Designing a minibinder for a bacterial lipoyl-binding domain-containing protein

The target, a lipoyl-binding domain-containing protein from bacteria, or possibly one domain of it: MATDILLPKIGFSMTEAQIAEWLAEDGAQVEEGQPLYLLEADKSANEVESPASGTLRIIAQPGETYEVGTVLGTIE

The starting binder: GEEISVELLEVHDDYYIIRVVVRMVEPSGRVREPEWEVMVDKNGNIISYLPASVEPGIERDFMYLKDRIEEKVKELIKNQ

Co-folded model of the target and the binder:
């Protein structure tokens, strides 16, 4: 059973954000609550934690901008 | 106790934005109504939240109430 990692709304006016950096590698085992990536929104950098434990599958590319709610990856 | 009200604000393909207001009565008898805007997936799991009122301890209140807020949200979404 896979868990989608959706780009979170972390600001009231926010419609999109950039993935600055992934903090775990594609294919790594991650734990729920573990920092997974840095999200850059409106000049703020925010650590976002894994929503589940499992194997990380990265879809979103660092340096690219995605809309709120975009699937950035999965935890399997 | 606490009385939790939830309202669907936005419907998107993969998530909802929900307004959450909780009526809380302090031991002093003072009434507070903290408010959040909550992003949830289509199953009602909380993705993120934003304080929508100015209240001392609003982050602590959310964490204390999170499971109950999630239950109310899932109930609301079930009727969508």
């Amino acid at each position: 059973m896979a868990t989608d990692i959706l780009l979170p709304k972390i600001g009231f006016s926010m419609t999109e954000a950039q993935i600055a950096e992934w903090l775990a590698e594609d294919g790594a085992q991650v734990e729920e609550g573990q920092p997974l990536y840095l999200l850059e929104a409106d000049k703020s950098a925010n650590e976002v934690e894994s929503p589940a434990s499992g194997t990380l599958r990265i879809i979103a590319q660092p340096g690219e901008t995605y809309e709120v709610g975009t699937v950035l990856g999965t935890i399997e | 106790g606490e009385e939790i009200s939830v309202e669907l604000l936005e419907v998107h393909d993969d998530y909802y934005i929900i307004r959450v207001v909780v009526r809380m009565v302090e031991p002093s008898g003072r009434v507070r109504e903290p408010e959040w805007e909550v992003m949830v997936d289509k199953n009602g799991n909380i993705i993120s939240y934003l304080p929508a009122s100015v209240e001392p301890g609003i982050e602590r209140d959310f964490m204390y109430l999170k499971d109950r807020i999630e239950e109310k949200v899932k109930e609301l979404i079930k009727n969508q």

Every structure here, and every gain, loss or tie in binding, is computed rather than measured.

1. Q: Do R32F and I77L damage the starting binder's hold on the target? A: They don't; predicted binding improves. Neither position 32, on a strand, nor 77, on the helix, keeps steady contact with the target before or after, so the contacts don't explain the gain. This mutant becomes the template, the best design so far, on which further substitutions are made.

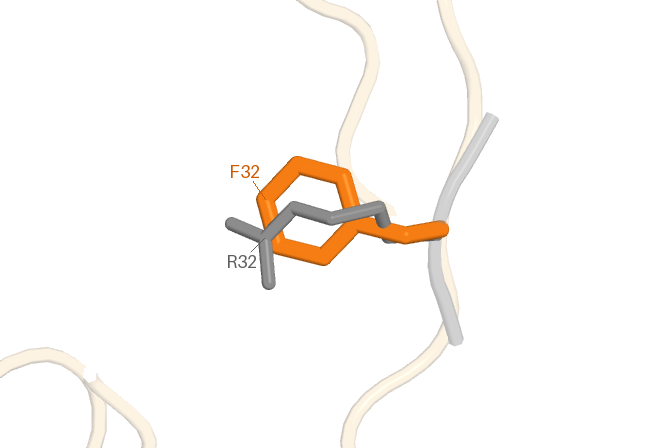
R32F, with no target residue near enough to draw; close-ups show old side chains in gray, new ones in orange and target residues in blue. Throughout, dashed lines are the polar contacts of just the one model drawn; some don't hold up in repeat predictions, and the text doesn't count them.

2. Q: Do Y15V, M39L and I47V strengthen the binder's grip? A: No, predicted binding gets far weaker. In the template, Y15 rests against target V68 and G69, M39 against target P8, K9 and V68, and I47 against target L6 and P8. The mutant cannot be placed reliably, perhaps because shorter side chains leave this largely nonpolar surface poorly covered.

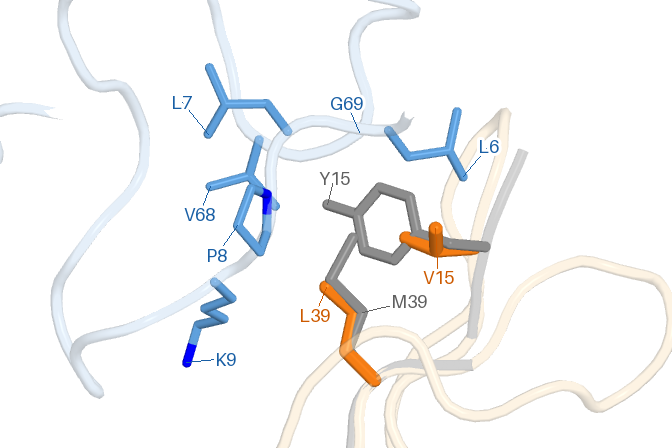
M39L and Y15V overlaid on the template's pose, near target L6, P8, K9, V68 and G69.

3. Q: With S48A and L77I in the binder, would the complex be more or less stable? A: Much less stable, by prediction, and its geometry becomes uncertain. Binder S48 hydrogen-bonds to the backbone of target K9, and alanine lacks the hydroxyl for that. Since binder L77 has no lasting target contact, S48A is the likelier cause.

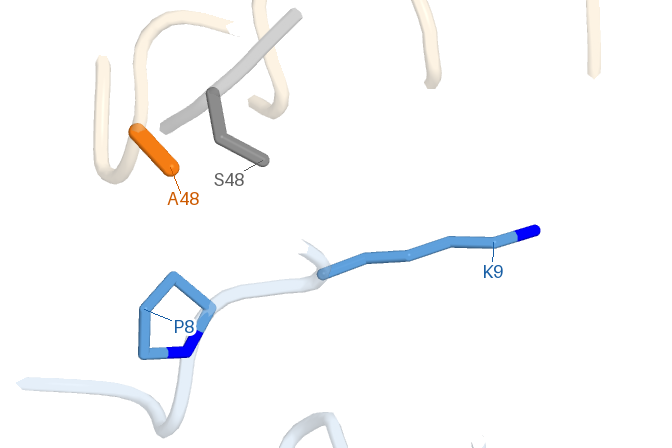
S48A beside target P8 and K9.

4. Q: Would the mutant with D14N and Y15R outcompete the template? A: No, it is predicted to lose badly, with no dependable binding position. Binder D14 only grazes target L6 and G69, whereas Y15 lies against target V68 and G69. A flexible, charged arginine may replace that ring poorly, though the two substitutions are not separated here.

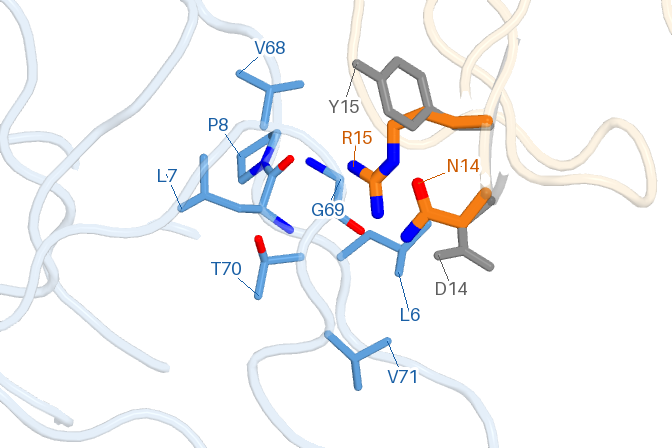
Y15R and D14N overlaid on the template's pose, near target L6, V68, G69 and V71.

5. Q: Do I47S and S48M damage binding? A: They do; predicted binding suffers greatly, and no clear arrangement emerges. Serine offers little of the nonpolar bulk that I47 sets against target L6 and P8, and methionine lacks a hydroxyl for the backbone of target K9. Either loss could matter.

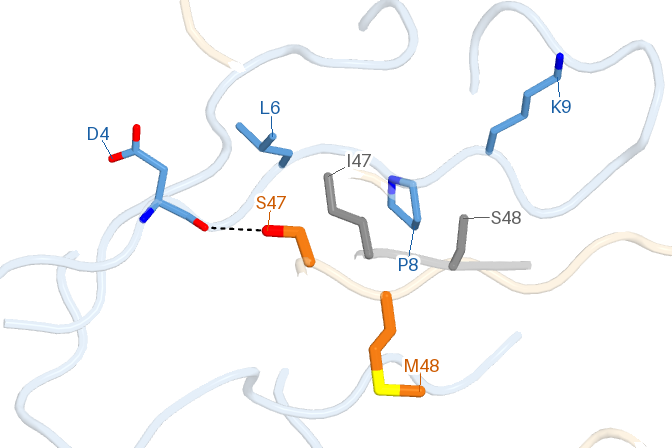
I47S and S48M beside target D4, L6, P8 and K9.

6. Q: Do M39R and D41Y tighten the hold on the target? A: No, modelled binding is far weaker, and the binder's placement is doubtful. M39R puts a charge where methionine fits among target P8, K9 and V68, possibly repelling that lysine. D41Y adds a large ring where aspartate only brushes target L6, so crowding may also contribute.

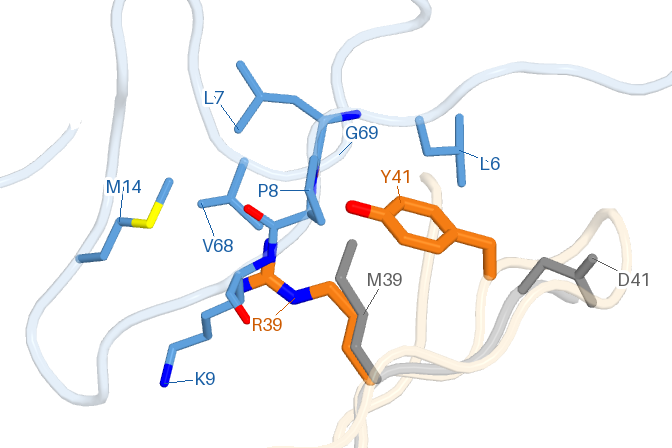
M39R and D41Y overlaid on the template's pose, near target L6, P8, K9 and V68.

7. Q: If S48V alone went in, would the complex be more or less stable? A: Far less stable, as computed. Valine touches target P8 and K9, but the hydrogen bond to the K9 backbone is gone. Nonpolar contact apparently cannot repay that loss; covering a backbone polar group without giving it a partner is generally costly.

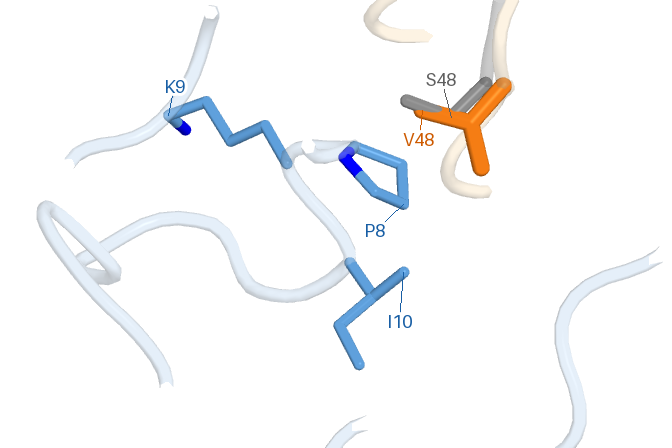
S48V beside target P8, K9 and I10.

8. Q: Would the S48G mutant outcompete the template? A: No, it is expected to lose heavily, and it finds no convincing position. Glycine has no side chain to crowd target P8 or K9, so excess bulk cannot be the whole story at binder position 48. The missing hydroxyl is a plausible common cause, although glycine may also loosen the strand.

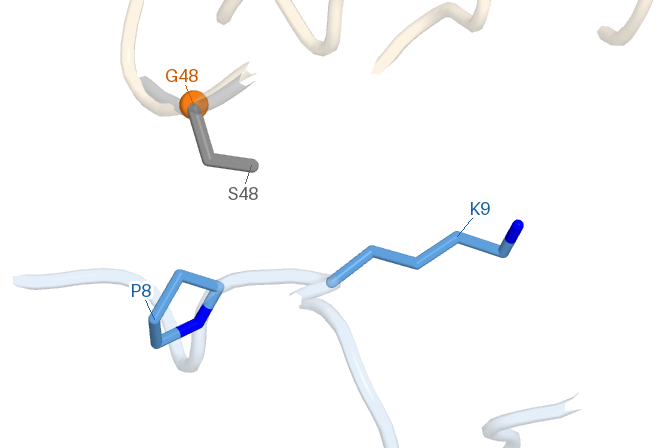
S48G overlaid on the template's pose, near target P8 and K9.

9. Q: Do S48F, L50I and P51V harm binding? A: They do; predicted binding falls sharply, leaving no trustworthy contacts to inspect. In the template, L50 lies along target I10, G11 and F12, and P51 just reaches that F12. Reshaping them may hurt, but losing the binder's serine could be enough.

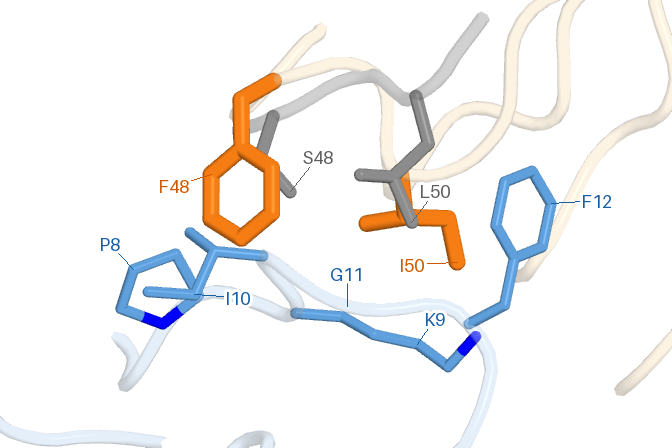
L50I and S48F overlaid on the template's pose, near target P8 through F12.

10. Q: Do S48Q and A52M strengthen the grip? A: No, computed binding is much weaker, and the fit is unresolved. Glutamine can form hydrogen bonds, but may be too long to meet the backbone of target K9 as serine does. Methionine also adds bulk where binder A52 meets target F12, so the blame cannot be assigned.

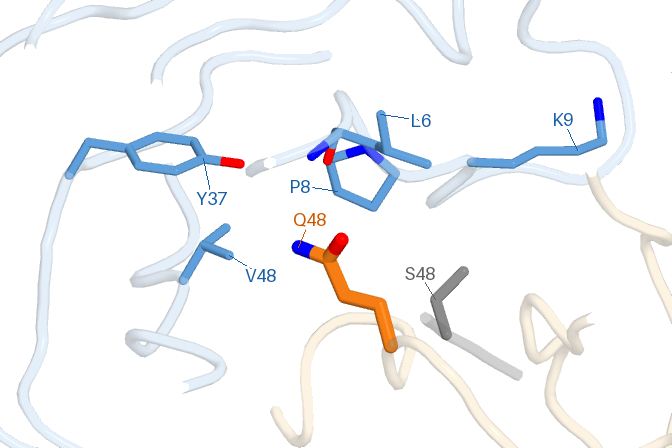
S48Q with target L6, P8, K9, Y37 and V48.

11. Q: Would I47M make the complex more or less stable? A: Much less stable in the prediction, with no reliable docking. Both side chains are hydrophobic and similar in size, so shape probably matters: branched isoleucine suits a strand and presents a firm surface to target L6 and P8, while methionine is long and flexible.

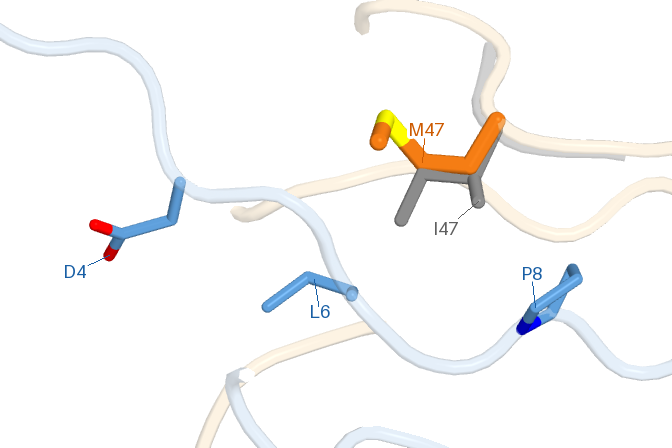
I47M beside target D4, L6 and P8.

12. Q: Would the D14K mutant outcompete the template? A: Yes, the prediction is that it would. On this binder loop, aspartate only skims target L6 and G69. Lysine forms a salt bridge with target D4 and leans on target L6 and V71, so both its positive tip and its hydrocarbon stem seem useful. D14K joins the template.

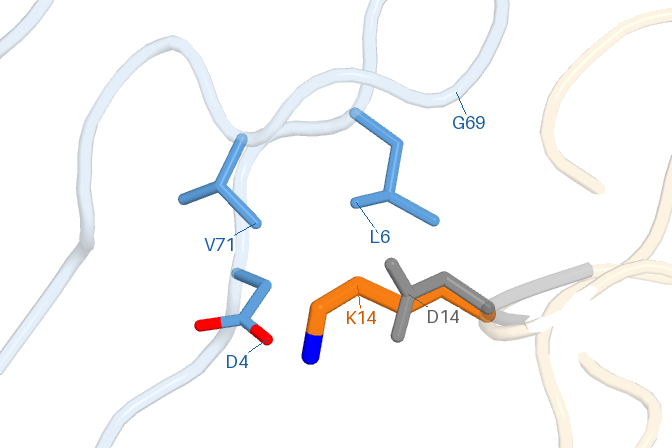
D14K beside target D4, L6, G69 and V71.

13. Q: Do Y15F, S48Y and A52F damage binding? A: They do; modelled binding suffers severely. Binder F15 still meets target V68 and G69, and binder F52 still meets target F12. Binder Y48, however, trades the backbone hydrogen bond with target K9 for contact with target P8 and I10, making it the leading suspect.

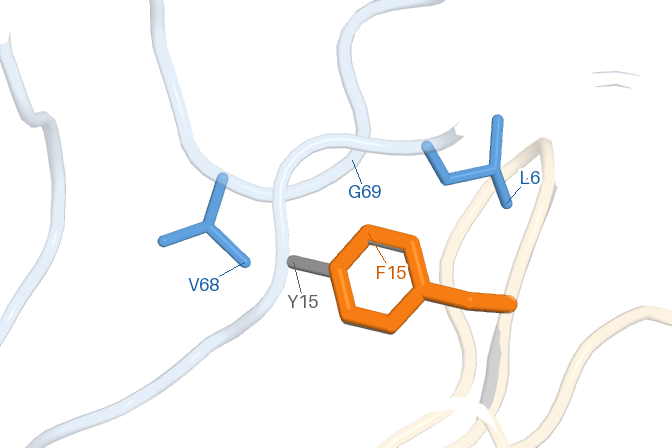
Y15F beside target L6, V68 and G69.

14. Q: Do K14E, I17V and A52L strengthen the hold? A: No, predicted binding gets far weaker. Binder E14 still touches target L6, but sets a negative charge near target D4 in place of the salt bridge, a likely penalty. I17V loses a faint contact with target K9, and A52L keeps contact with target F12. Elsewhere, binder L50 gains target K9 and binder E37 loses target F12.

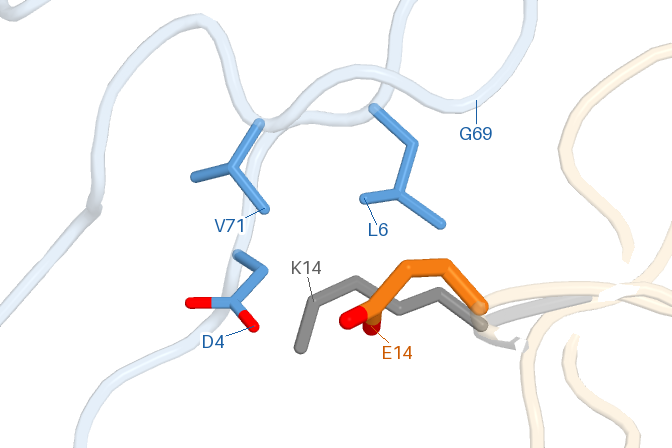
K14E beside target D4, L6, G69 and V71.

15. Q: With E37I, L50F and L77I, would the complex be more or less stable? A: More stable, by prediction. E37I gives up a salt bridge with target K9 but stays against target F12. L50F keeps target I10, G11 and F12 and adds K9, while binder position 77 still has no steady contact. Binder Y15 gains a hydrogen bond to the backbone of target V68, and binder A52 loses target F12. The broader ring may cover the target loop better, but no substitution is isolated. All three enter the template.

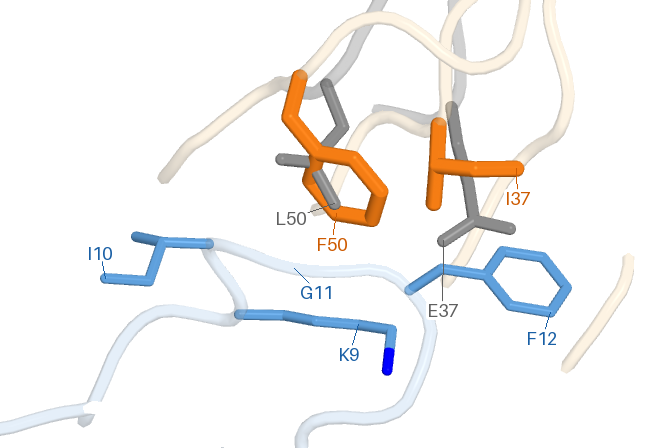
L50F and E37I beside target K9, I10, G11 and F12.

16. Q: Would the mutant with K14W, M39G and F50I outcompete the template? A: No, it is predicted to lose by a wide margin, with no credible placement. It removes the charge that pairs with target D4, the side chain lying among target P8, K9 and V68, and the ring covering target K9 through F12. Each loss could contribute.

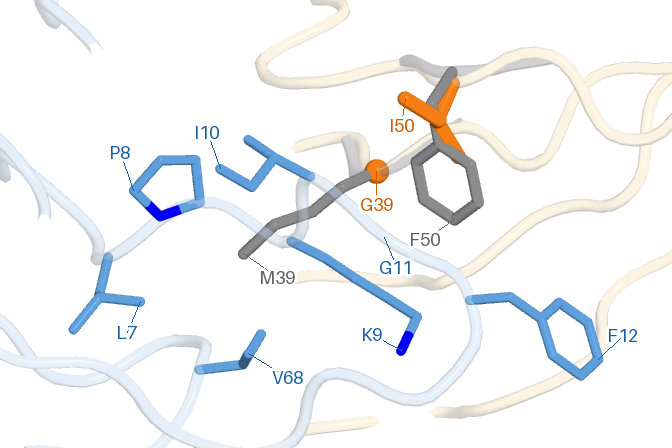
F50I and M39G overlaid on the template's pose, near target L7 through F12 and V68.

17. Q: Do E26L, I37E and E59Y damage binding? A: They don't; predicted binding stays about level. I37E regains the salt bridge with target K9 and loses contact with target F12, while binder positions 26 and 59 have no lasting target contact either way. The two interactions may be roughly interchangeable. The template is unchanged.

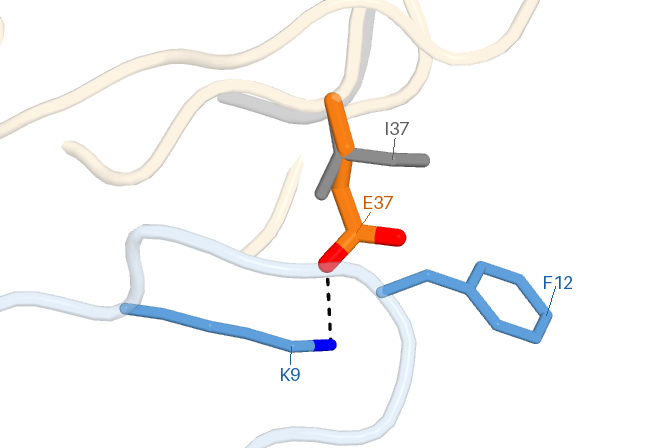
I37E beside target K9 and F12.

18. Q: Do Y15S and F50T strengthen the grip? A: No, computed binding is far weaker. Binder S15 loses the hydrogen bond to target V68 and merely grazes target L6 and G69; binder T50 retains only target I10. Binder M39 also loses target K9 and V68, and I47 loses target L6. Binder L9 now meets target F12 and binder E10 forms a salt bridge with target K9, suggesting that the interface shifts without its two rings.

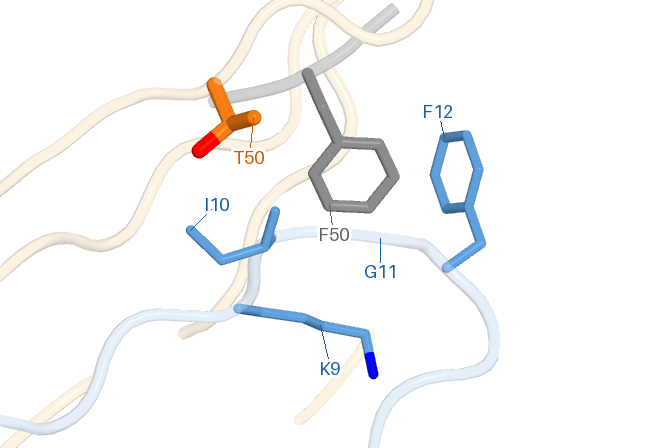
F50T beside target K9, I10, G11 and F12.

19. Q: If Y15R alone went in, would the complex be more or less stable? A: Far less stable, as modelled, and the binder cannot be positioned with confidence. This time the effect belongs to binder position 15. Arginine presumably cannot reproduce tyrosine's flat fit over target V68 and G69, or the geometry of its backbone hydrogen bond.

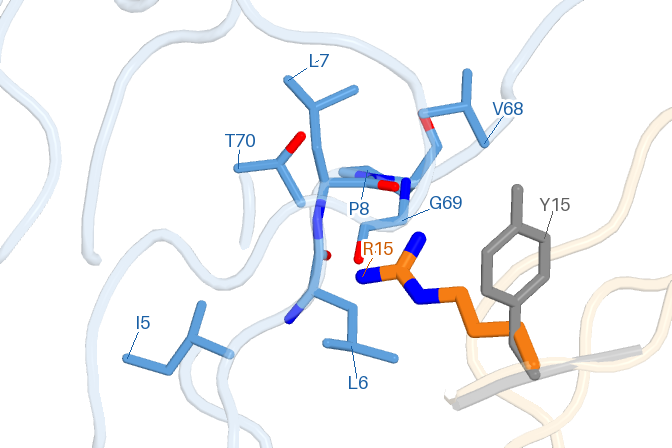
Y15R overlaid on the template's pose, near target L6, P8, V68 and G69.

The best design is mutant 15, predicted to bind far better than the start, with a confidently modelled interface. It carries D14K, R32F, E37I and L50F, with position 77 back to isoleucine.

Its sequence: GEEISVELLEVHDKYYIIRVVVRMVEPSGRVFEPEWIVMVDKNGNIISYFPASVEPGIERDFMYLKDRIEEKVKELIKNQ

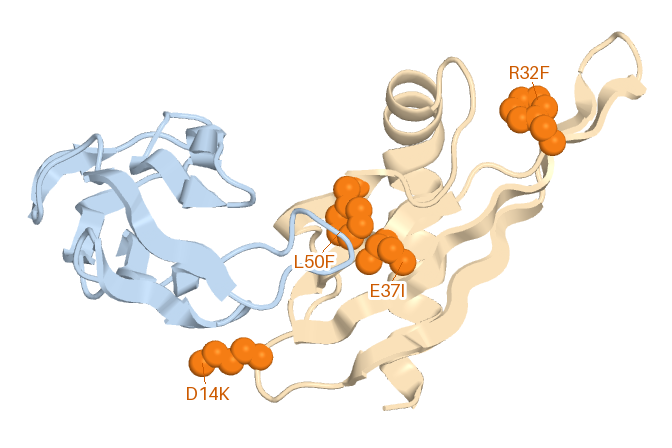
The final complex, with the target pale blue, the binder pale orange and side chains that differ from the start as orange spheres.

What, then, does this target want from a binder? The predictions favor a serine at binder position 48, hydrogen-bonded to the backbone of target K9, amid closely fitted nonpolar side chains. These are isoleucine at 47 against target L6 and P8, methionine at 39 among target P8, K9 and V68, and tyrosine at 15 over target V68 and G69. They also favor lysine at 14, opposite target D4, and a large hydrophobic residue such as phenylalanine at 50, along target K9 through F12. Position 37 appears to accept isoleucine or glutamate, although the evidence for 37, 39 and 50 comes only from combined substitutions.

The predictions argue against replacing the binder's S48 with anything tried, smaller or larger, and against methionine at 47 or arginine at 15. Less directly, they discourage a negative charge facing target D4 and shrinking the binder's side chains at 15, 39, 47 or 50.